# Fitting an antibody to a Halorubrum metal-binding protein

The target, a Halorubrum metal-binding protein or one domain of it: MRKKELVQTHALLLEATQYLIENENMPAEMISTYYALDVRPSSIHKSKQNHYEAITVLGNSIERWIEQTHTKNVDHPVN

The starting antibody Fv: VH: EVQLVESGGGLVQPGGSLRLSCAASGYTFTSYAIHWVRQAPGKGLEWIGGIRPSTGNTIFSPKFKGRFTISADTSKNTAYLQMNSLRAEDTAVYYCARDSSPQGFDYWGQGTLVTVSS VL: DIQMTQSPSSLSASVGDRVTITCRASSSVGFNLLHWYQQKPGKAPKLLIYSVRSLQSGVPSRFSGSRSGTDFTLTISSLQPEDFATYYCQQYDFYLDTSTFGQGTKVEIK

A model of the two together, with the target as the first chain:
């Protein structure tokens, strides 16, 4: 994948994450590991590997949040 | 336990310089940013700037850029605020705080008083 | 620069009253990075609420926070004598790592 495409993917995923935090009650602390990388889509001088890692960490944070939501629903059955 | 301890405050003449220290303990120093915040007597909190010790990257409020610099020594778990060309309006208590981003400034030092007076 | 305008500048209330403090941002605060601090005289600020509504550990549940657009609210549901303090909001810019504080609200208990 070209670096331009990685940077675009990074930006889209970060925008989706912002939407989840602001509108869907995703806790901002779920992205603490991403925050600590100090790699943003605007970090155009950082390597393809840095952006790949940032994407992977963001994706994992969203996945963990989704799993927590599904696990809570299973643990509190209607019947 | 997480502790931040400021030191280096005191009386200084206008035009003088002073370096404040923020000694951190009880956590991995390079994992959190350190910020400096000041408070003039009877006034509110004013953000000065911060540093990521892992990278050395700094950021400043536009008001303080050029007169103040921030650095860190990871071998001493210490951040520094270098203040130059001090004026009477720089008289304040200076705090350092740990940035537990995205969860805000969760630990603060006790503050150190800087008085700029003839 | 995002400016934070806090209101009121001061208020007096009785023990048991519901108290509401507001911060208005001059532009959007992304990622809900707005925090509330309590400061008592002679002490360092203490984090109360982070990320709009999350209570910091050890903070009583009578404190709550909310957001509507660029308006942020700290509420004390039943004011206690120990809540005499000055309260500050703080926005944090996710991308730039810059921050600004509101000018503070002094709460006095009658």

Numbering is sequential along each chain. The target site combines helical residues between Leu14 and Ala36, mixing hydrophobic and polar side chains, with loop residues Asp38, Arg40 and Ser42. Every structure and outcome here is predicted by a model, and no binding was measured. Each variant is compared with the current lead, initially the starting design.

## Variant 1

Problem: What do light-chain Phe31Leu (CDR-L1) and Ser51Tyr (CDR-L2) do together?

Solution: Predicted affinity falls. Phe31 rests against target Leu14, Gln18, Ile21 and Ile31, whereas the smaller leucine misses both isoleucines. Tyr51 adds packing on target Ala28, Glu29 and Tyr35, but the pair is a net loss and is dropped.

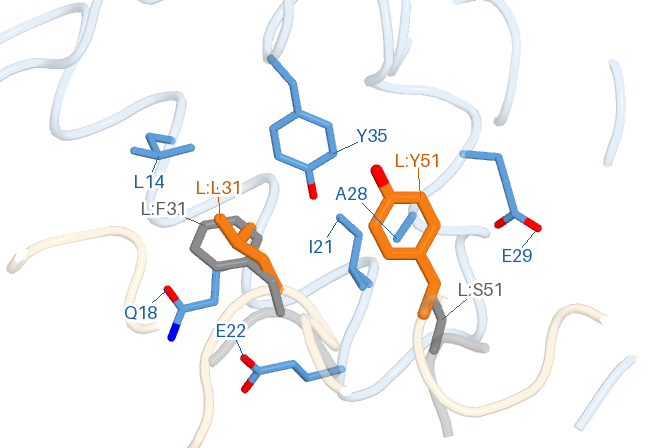
Light-chain Phe31Leu and Ser51Tyr, old side chains gray and new orange, with target residues including Ile21, Glu29 and Tyr35 in blue. Each close-up shows one of several predicted models, with close polar atoms joined by dashes; the text counts only contacts that most of the models share.

## Variant 2

Problem: How do light-chain Gly30Arg (CDR-L1) and Asp97Ser (CDR-L3) fare?

Solution: The ranking hardly moves, so the lead stays. Arg30 gains packing against target Gln18. Ser97 gives up a hydrogen bond to target Tyr35 but removes a negative charge near target Asp38, so gains and losses may cancel.

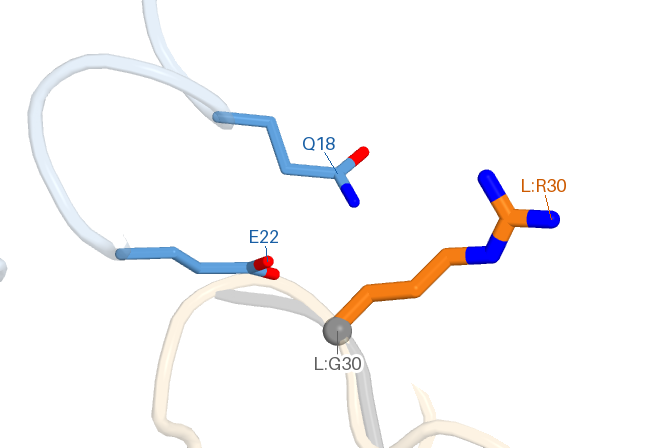
Light-chain Gly30Arg with target Gln18 and Glu22.

## Variant 3

Problem: What follows from light-chain Phe31Gly alone?

Solution: It ranks far worse and is discarded. The model finds no reliable placement for the antibody. Glycine has nothing to lay against target Leu14, Ile21 and Ile31, suggesting that the ring anchors the complex on this hydrophobic patch.

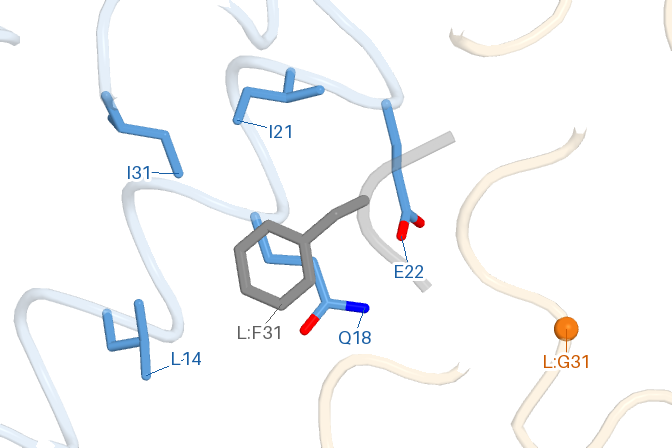
Light-chain Phe31Gly overlaid on the lead's pose, with target Leu14, Ile21 and Ile31.

## Variant 4

Problem: What about light-chain Phe94Val, in CDR-L3?

Solution: Predicted affinity rises, and this becomes the current lead. Phe94 contacts target Leu14, Ile31, Tyr34, Tyr35 and Arg40; valine trades that packing for a backbone hydrogen bond to Arg40. Heavy-chain Arg52 shifts its hydrogen bond from target Tyr35 to the Ala36 backbone and escapes the like charge of Arg40, while heavy-chain Asn57 reaches target Asp38. The smaller side chain may let the antibody settle better against the target loop.

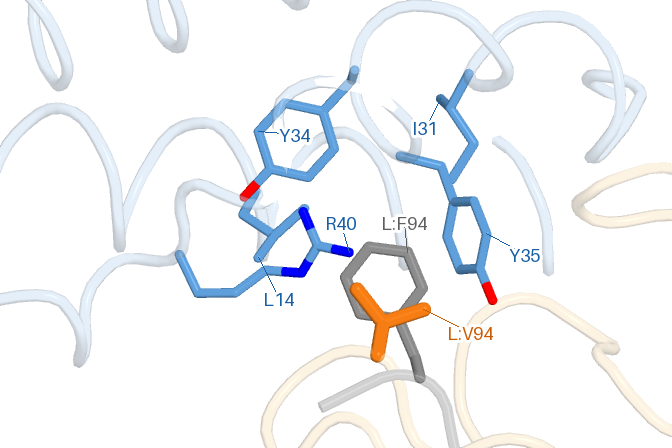
Light-chain Phe94Val with target Leu14, Tyr34, Tyr35 and Arg40.

## Variant 5

Problem: Does light-chain Leu96Ser, in CDR-L3, change anything?

Solution: Predicted affinity holds about level, and the lead is unchanged. Neither side chain keeps in touch with the target, which probably explains why the position tolerates a swap from hydrophobic to polar.

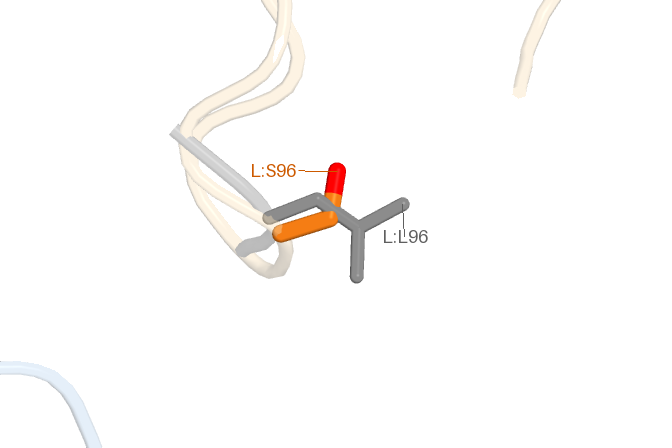
Light-chain Leu96Ser, with no target residue near enough to draw.

## Variant 6

Problem: How do heavy-chain Gln103Lys (CDR-H3) and light-chain Asn32Thr (CDR-L1) combine?

Solution: They are predicted to diminish binding sharply and are not kept. Lys103 lies against target Glu29, as glutamine does, without forming a salt bridge. Position 32 drifts from target Ile21 and Glu22 toward Gln18, and light-chain Phe31's backbone hydrogen bond moves from Glu22 to Gln18. CDR-L1 seems to slip along the helix, though either substitution could be responsible.

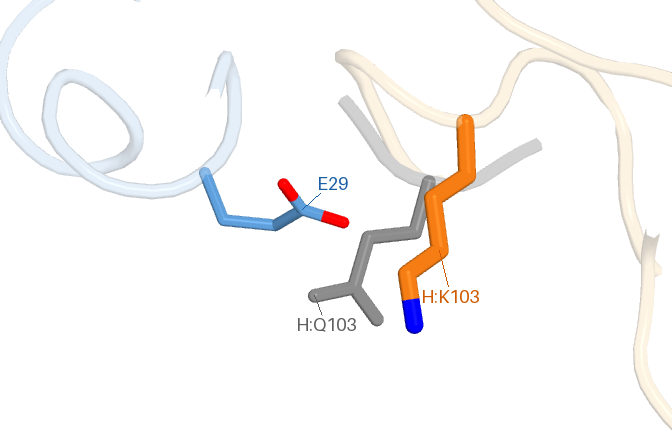
Heavy-chain Gln103Lys with target Glu29.

## Variant 7

Problem: What results from light-chain Tyr50Ser (framework) with Ser51Lys (CDR-L2)?

Solution: The variant ranks worse, leaving the lead in place. Lys51 forms a salt bridge with target Glu29, which Tyr50 only grazes and Ser50 misses. However, heavy-chain Gln103 loses Glu29 and heavy-chain Pro102 loses target Ser32. The new charge pair may not repay that loosening of CDR-H3.

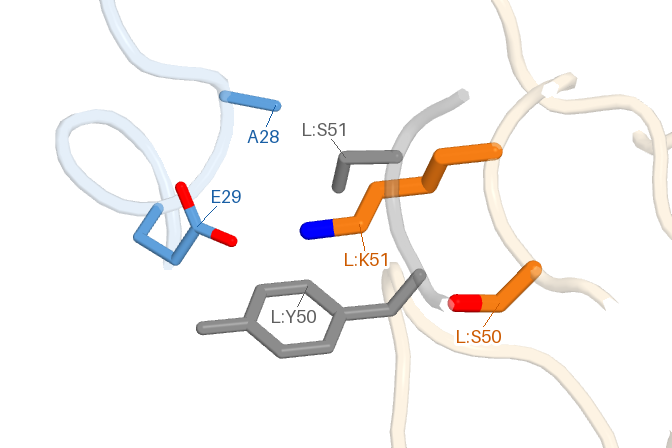
Light-chain Tyr50Ser and Ser51Lys with target Ala28 and Glu29.

## Variant 8

Problem: What does light-chain Phe31His do?

Solution: Predicted affinity falls steeply, so phenylalanine stays. No dependable pose emerges. Histidine keeps an aromatic ring, but a smaller and more polar one, presumably a poor match for the target's leucine and isoleucines.

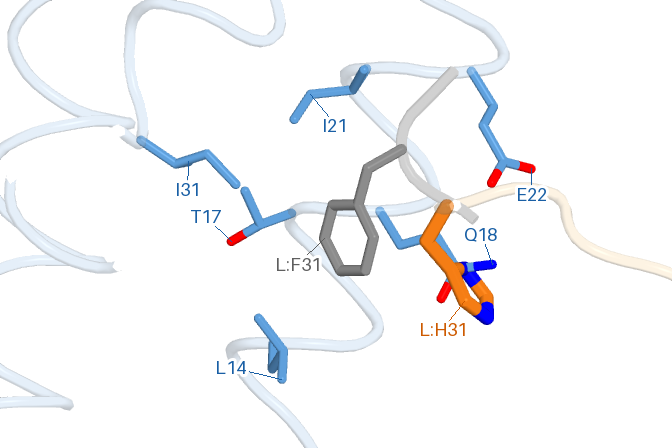
Light-chain Phe31His overlaid on the lead's pose, with target Leu14, Ile21 and Ile31.

## Variant 9

Problem: How does light-chain Phe31Leu fare alongside light-chain Asp97Asn?

Solution: The pair ranks far worse and is rejected. The model cannot dock it with confidence. In the current lead, Asp97 forms a salt bridge with target Arg40, which neutral asparagine cannot make, and leucine offers less hydrophobic surface than Phe31. Their shares of the loss cannot be separated.

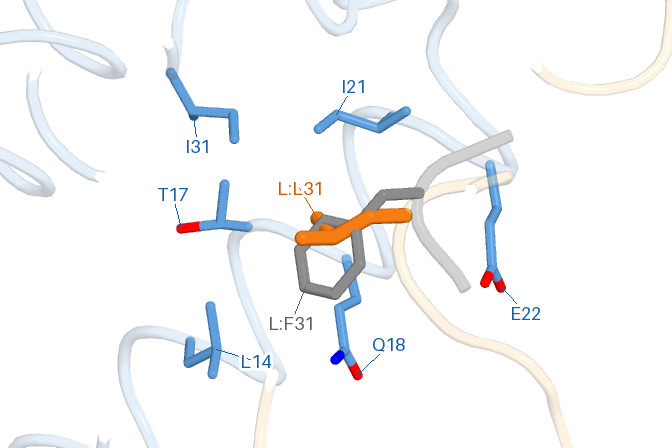
Light-chain Phe31Leu with target Leu14, Gln18, Ile21 and Ile31.

## Variant 10

Problem: What happens with heavy-chain Arg52Tyr (CDR-H2) and light-chain Leu33Met (CDR-L1)?

Solution: A large drop in predicted affinity rules them out. Arg52 makes a salt bridge with target Asp38 and a hydrogen bond to the Ala36 backbone; tyrosine merely rests on Asp38. Light-chain Asp97 also ends up near that like charge, while Met33 gains packing on target Tyr35. Losing the positive charge plausibly contributes, but is not tested alone.

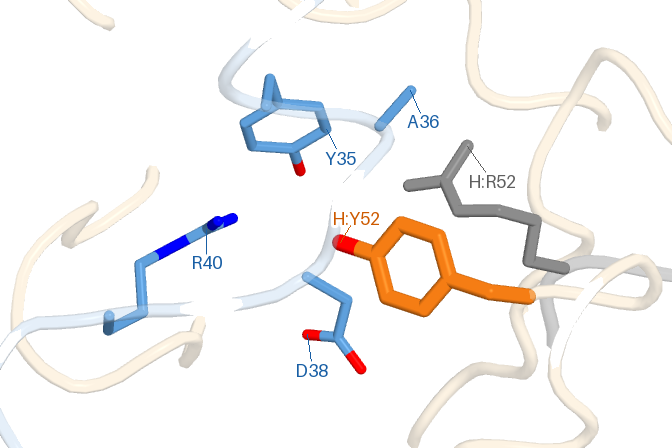
Heavy-chain Arg52Tyr with target Tyr35, Ala36, Asp38 and Arg40.

## Variant 11

Problem: What is the effect of light-chain Phe31Asp with Leu33Ile?

Solution: This variant ranks far worse and is set aside. Its placement is uncertain. Aspartate would bring a negative charge onto the hydrophobic patch, near target Glu22. That fits the other results at position 31, although replacing Leu33, which only brushes target Ala28, may also matter.

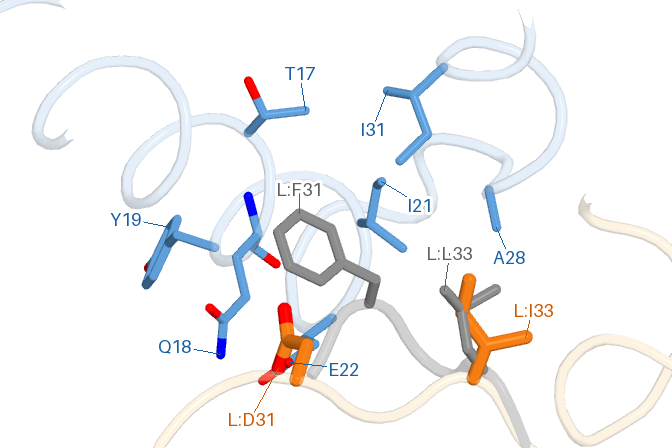
Light-chain Phe31Asp and Leu33Ile overlaid on the lead's pose, with target Ile21, Glu22, Ala28 and Ile31.

## Variant 12

Problem: What comes of heavy-chain Ser101Gly (CDR-H3) with light-chain Leu96Ser?

Solution: Together they are predicted to boost binding greatly, and both enter the current lead. Ser96 still makes no steady contact and is neutral alone, which points to Gly101. Glycine gives up serine's backbone hydrogen bond to target Ser32 and most of its contact with Tyr35. In exchange, heavy-chain Asp99 packs against target Tyr35, heavy-chain Pro102 against Ile31, and light-chain Asn32 against Ile21. Removing the side chain probably lets CDR-H3 sit closer.

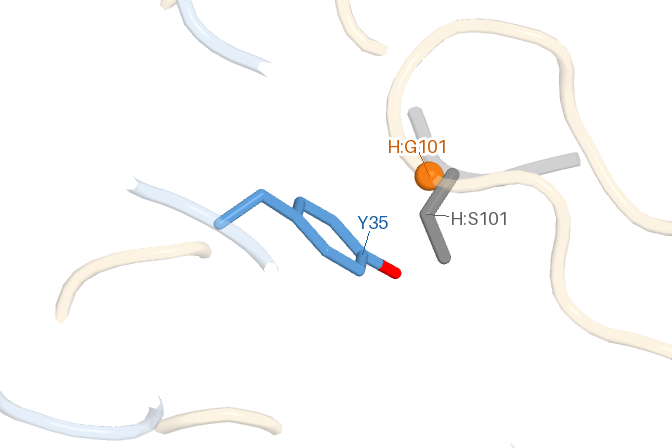
Heavy-chain Ser101Gly with target Tyr35.

## Variant 13

Problem: How do light-chain Leu33Val and Tyr50Arg (framework) perform?

Solution: Predicted affinity falls heavily, and neither is kept. In the lead, Leu33 packs against target Tyr35 and Tyr50 against Glu29. Here the pose shifts: Val33 meets target Gln18, Arg50 finds no steady partner despite its charge, and heavy-chain Asp99 loses Tyr35. The original pair may help hold the antibody in position.

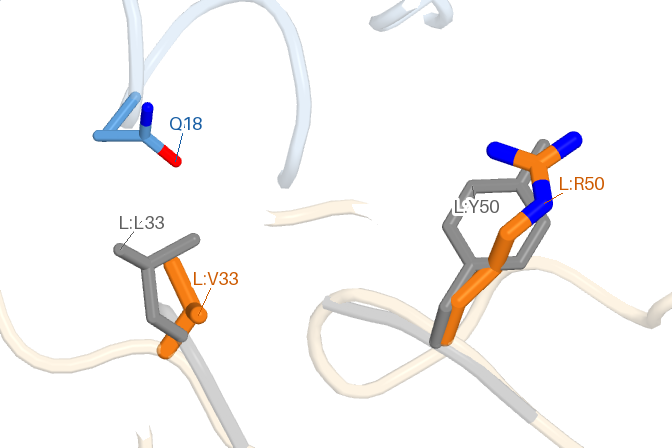
Light-chain Leu33Val and Tyr50Arg with target Gln18, the lead overlaid on the variant's pose.

## Variant 14

Problem: What does light-chain Asn32Gly do by itself?

Solution: It is predicted to diminish binding severely, so asparagine remains. Asn32 packs against target Ile21 and hydrogen-bonds to its backbone; glycine does neither. Light-chain Val94 also loses its hold on target Arg40, suggesting that this small polar anchor steadies the wider interface.

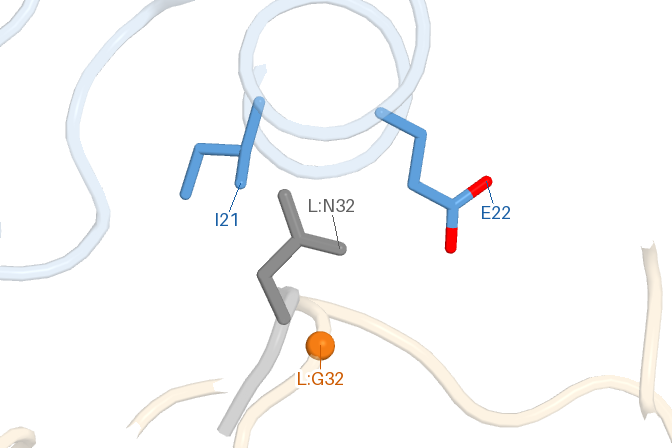
Light-chain Asn32Gly with target Ile21 and Glu22.

## Variant 15

Problem: What follows from heavy-chain Gly101Leu?

Solution: The variant ranks far worse, and the lead stands. Leucine packs against target Tyr35, which glycine only skims, but heavy-chain Pro102 loses target Ile31 and Ser32, and heavy-chain Gln103 loses Glu29. Bulk here appears to prop CDR-H3 away from the helix.

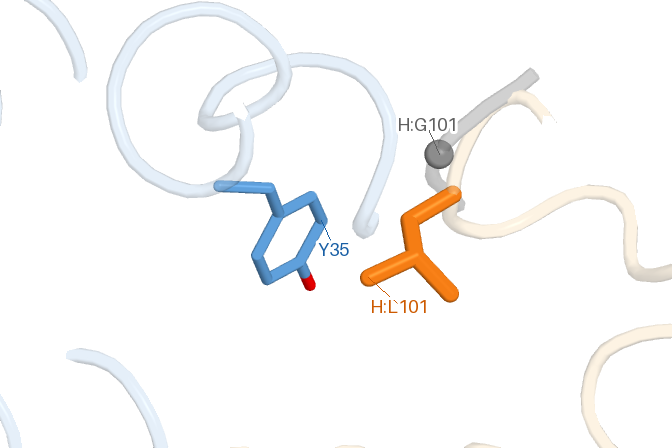
Heavy-chain Gly101Leu with target Tyr35.

## What the predictions favor

The best design is variant 12, carrying light-chain Phe94Val and Leu96Ser with heavy-chain Ser101Gly. It ranks far better than the start and has a confidently predicted interface.

Its sequence: VH: EVQLVESGGGLVQPGGSLRLSCAASGYTFTSYAIHWVRQAPGKGLEWIGGIRPSTGNTIFSPKFKGRFTISADTSKNTAYLQMNSLRAEDTAVYYCARDSGPQGFDYWGQGTLVTVSS VL: DIQMTQSPSSLSASVGDRVTITCRASSSVGFNLLHWYQQKPGKAPKLLIYSVRSLQSGVPSRFSGSRSGTDFTLTISSLQPEDFATYYCQQYDVYSDTSTFGQGTKVEIK

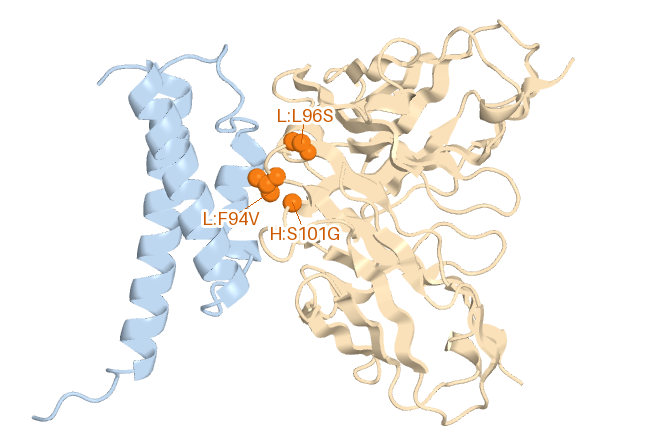
The final complex, target pale blue and binder pale orange, with side chains that differ from the start as orange spheres.

On the target's Leu14, Ile21 and Ile31 patch, the predictions favor a large hydrophobic ring, light-chain Phe31, with light-chain Asn32 bonding to the Ile21 backbone. At the target loop they favor complementary charges: heavy-chain Arg52 for Asp38 and, less certainly, light-chain Asp97 for Arg40.

Around target Tyr35, they favor less bulk: valine at light-chain 94, and glycine at heavy-chain 101, which seems to make room for heavy-chain Asp99 and Pro102. Light-chain Leu33 and Tyr50 look worth keeping, though neither is tested alone.

They disfavor smaller or polar residues at light-chain 31, stripping the side chain from light-chain 32, and bulk at heavy-chain 101. None of the variants that add a positive charge near target Glu29 ranks better.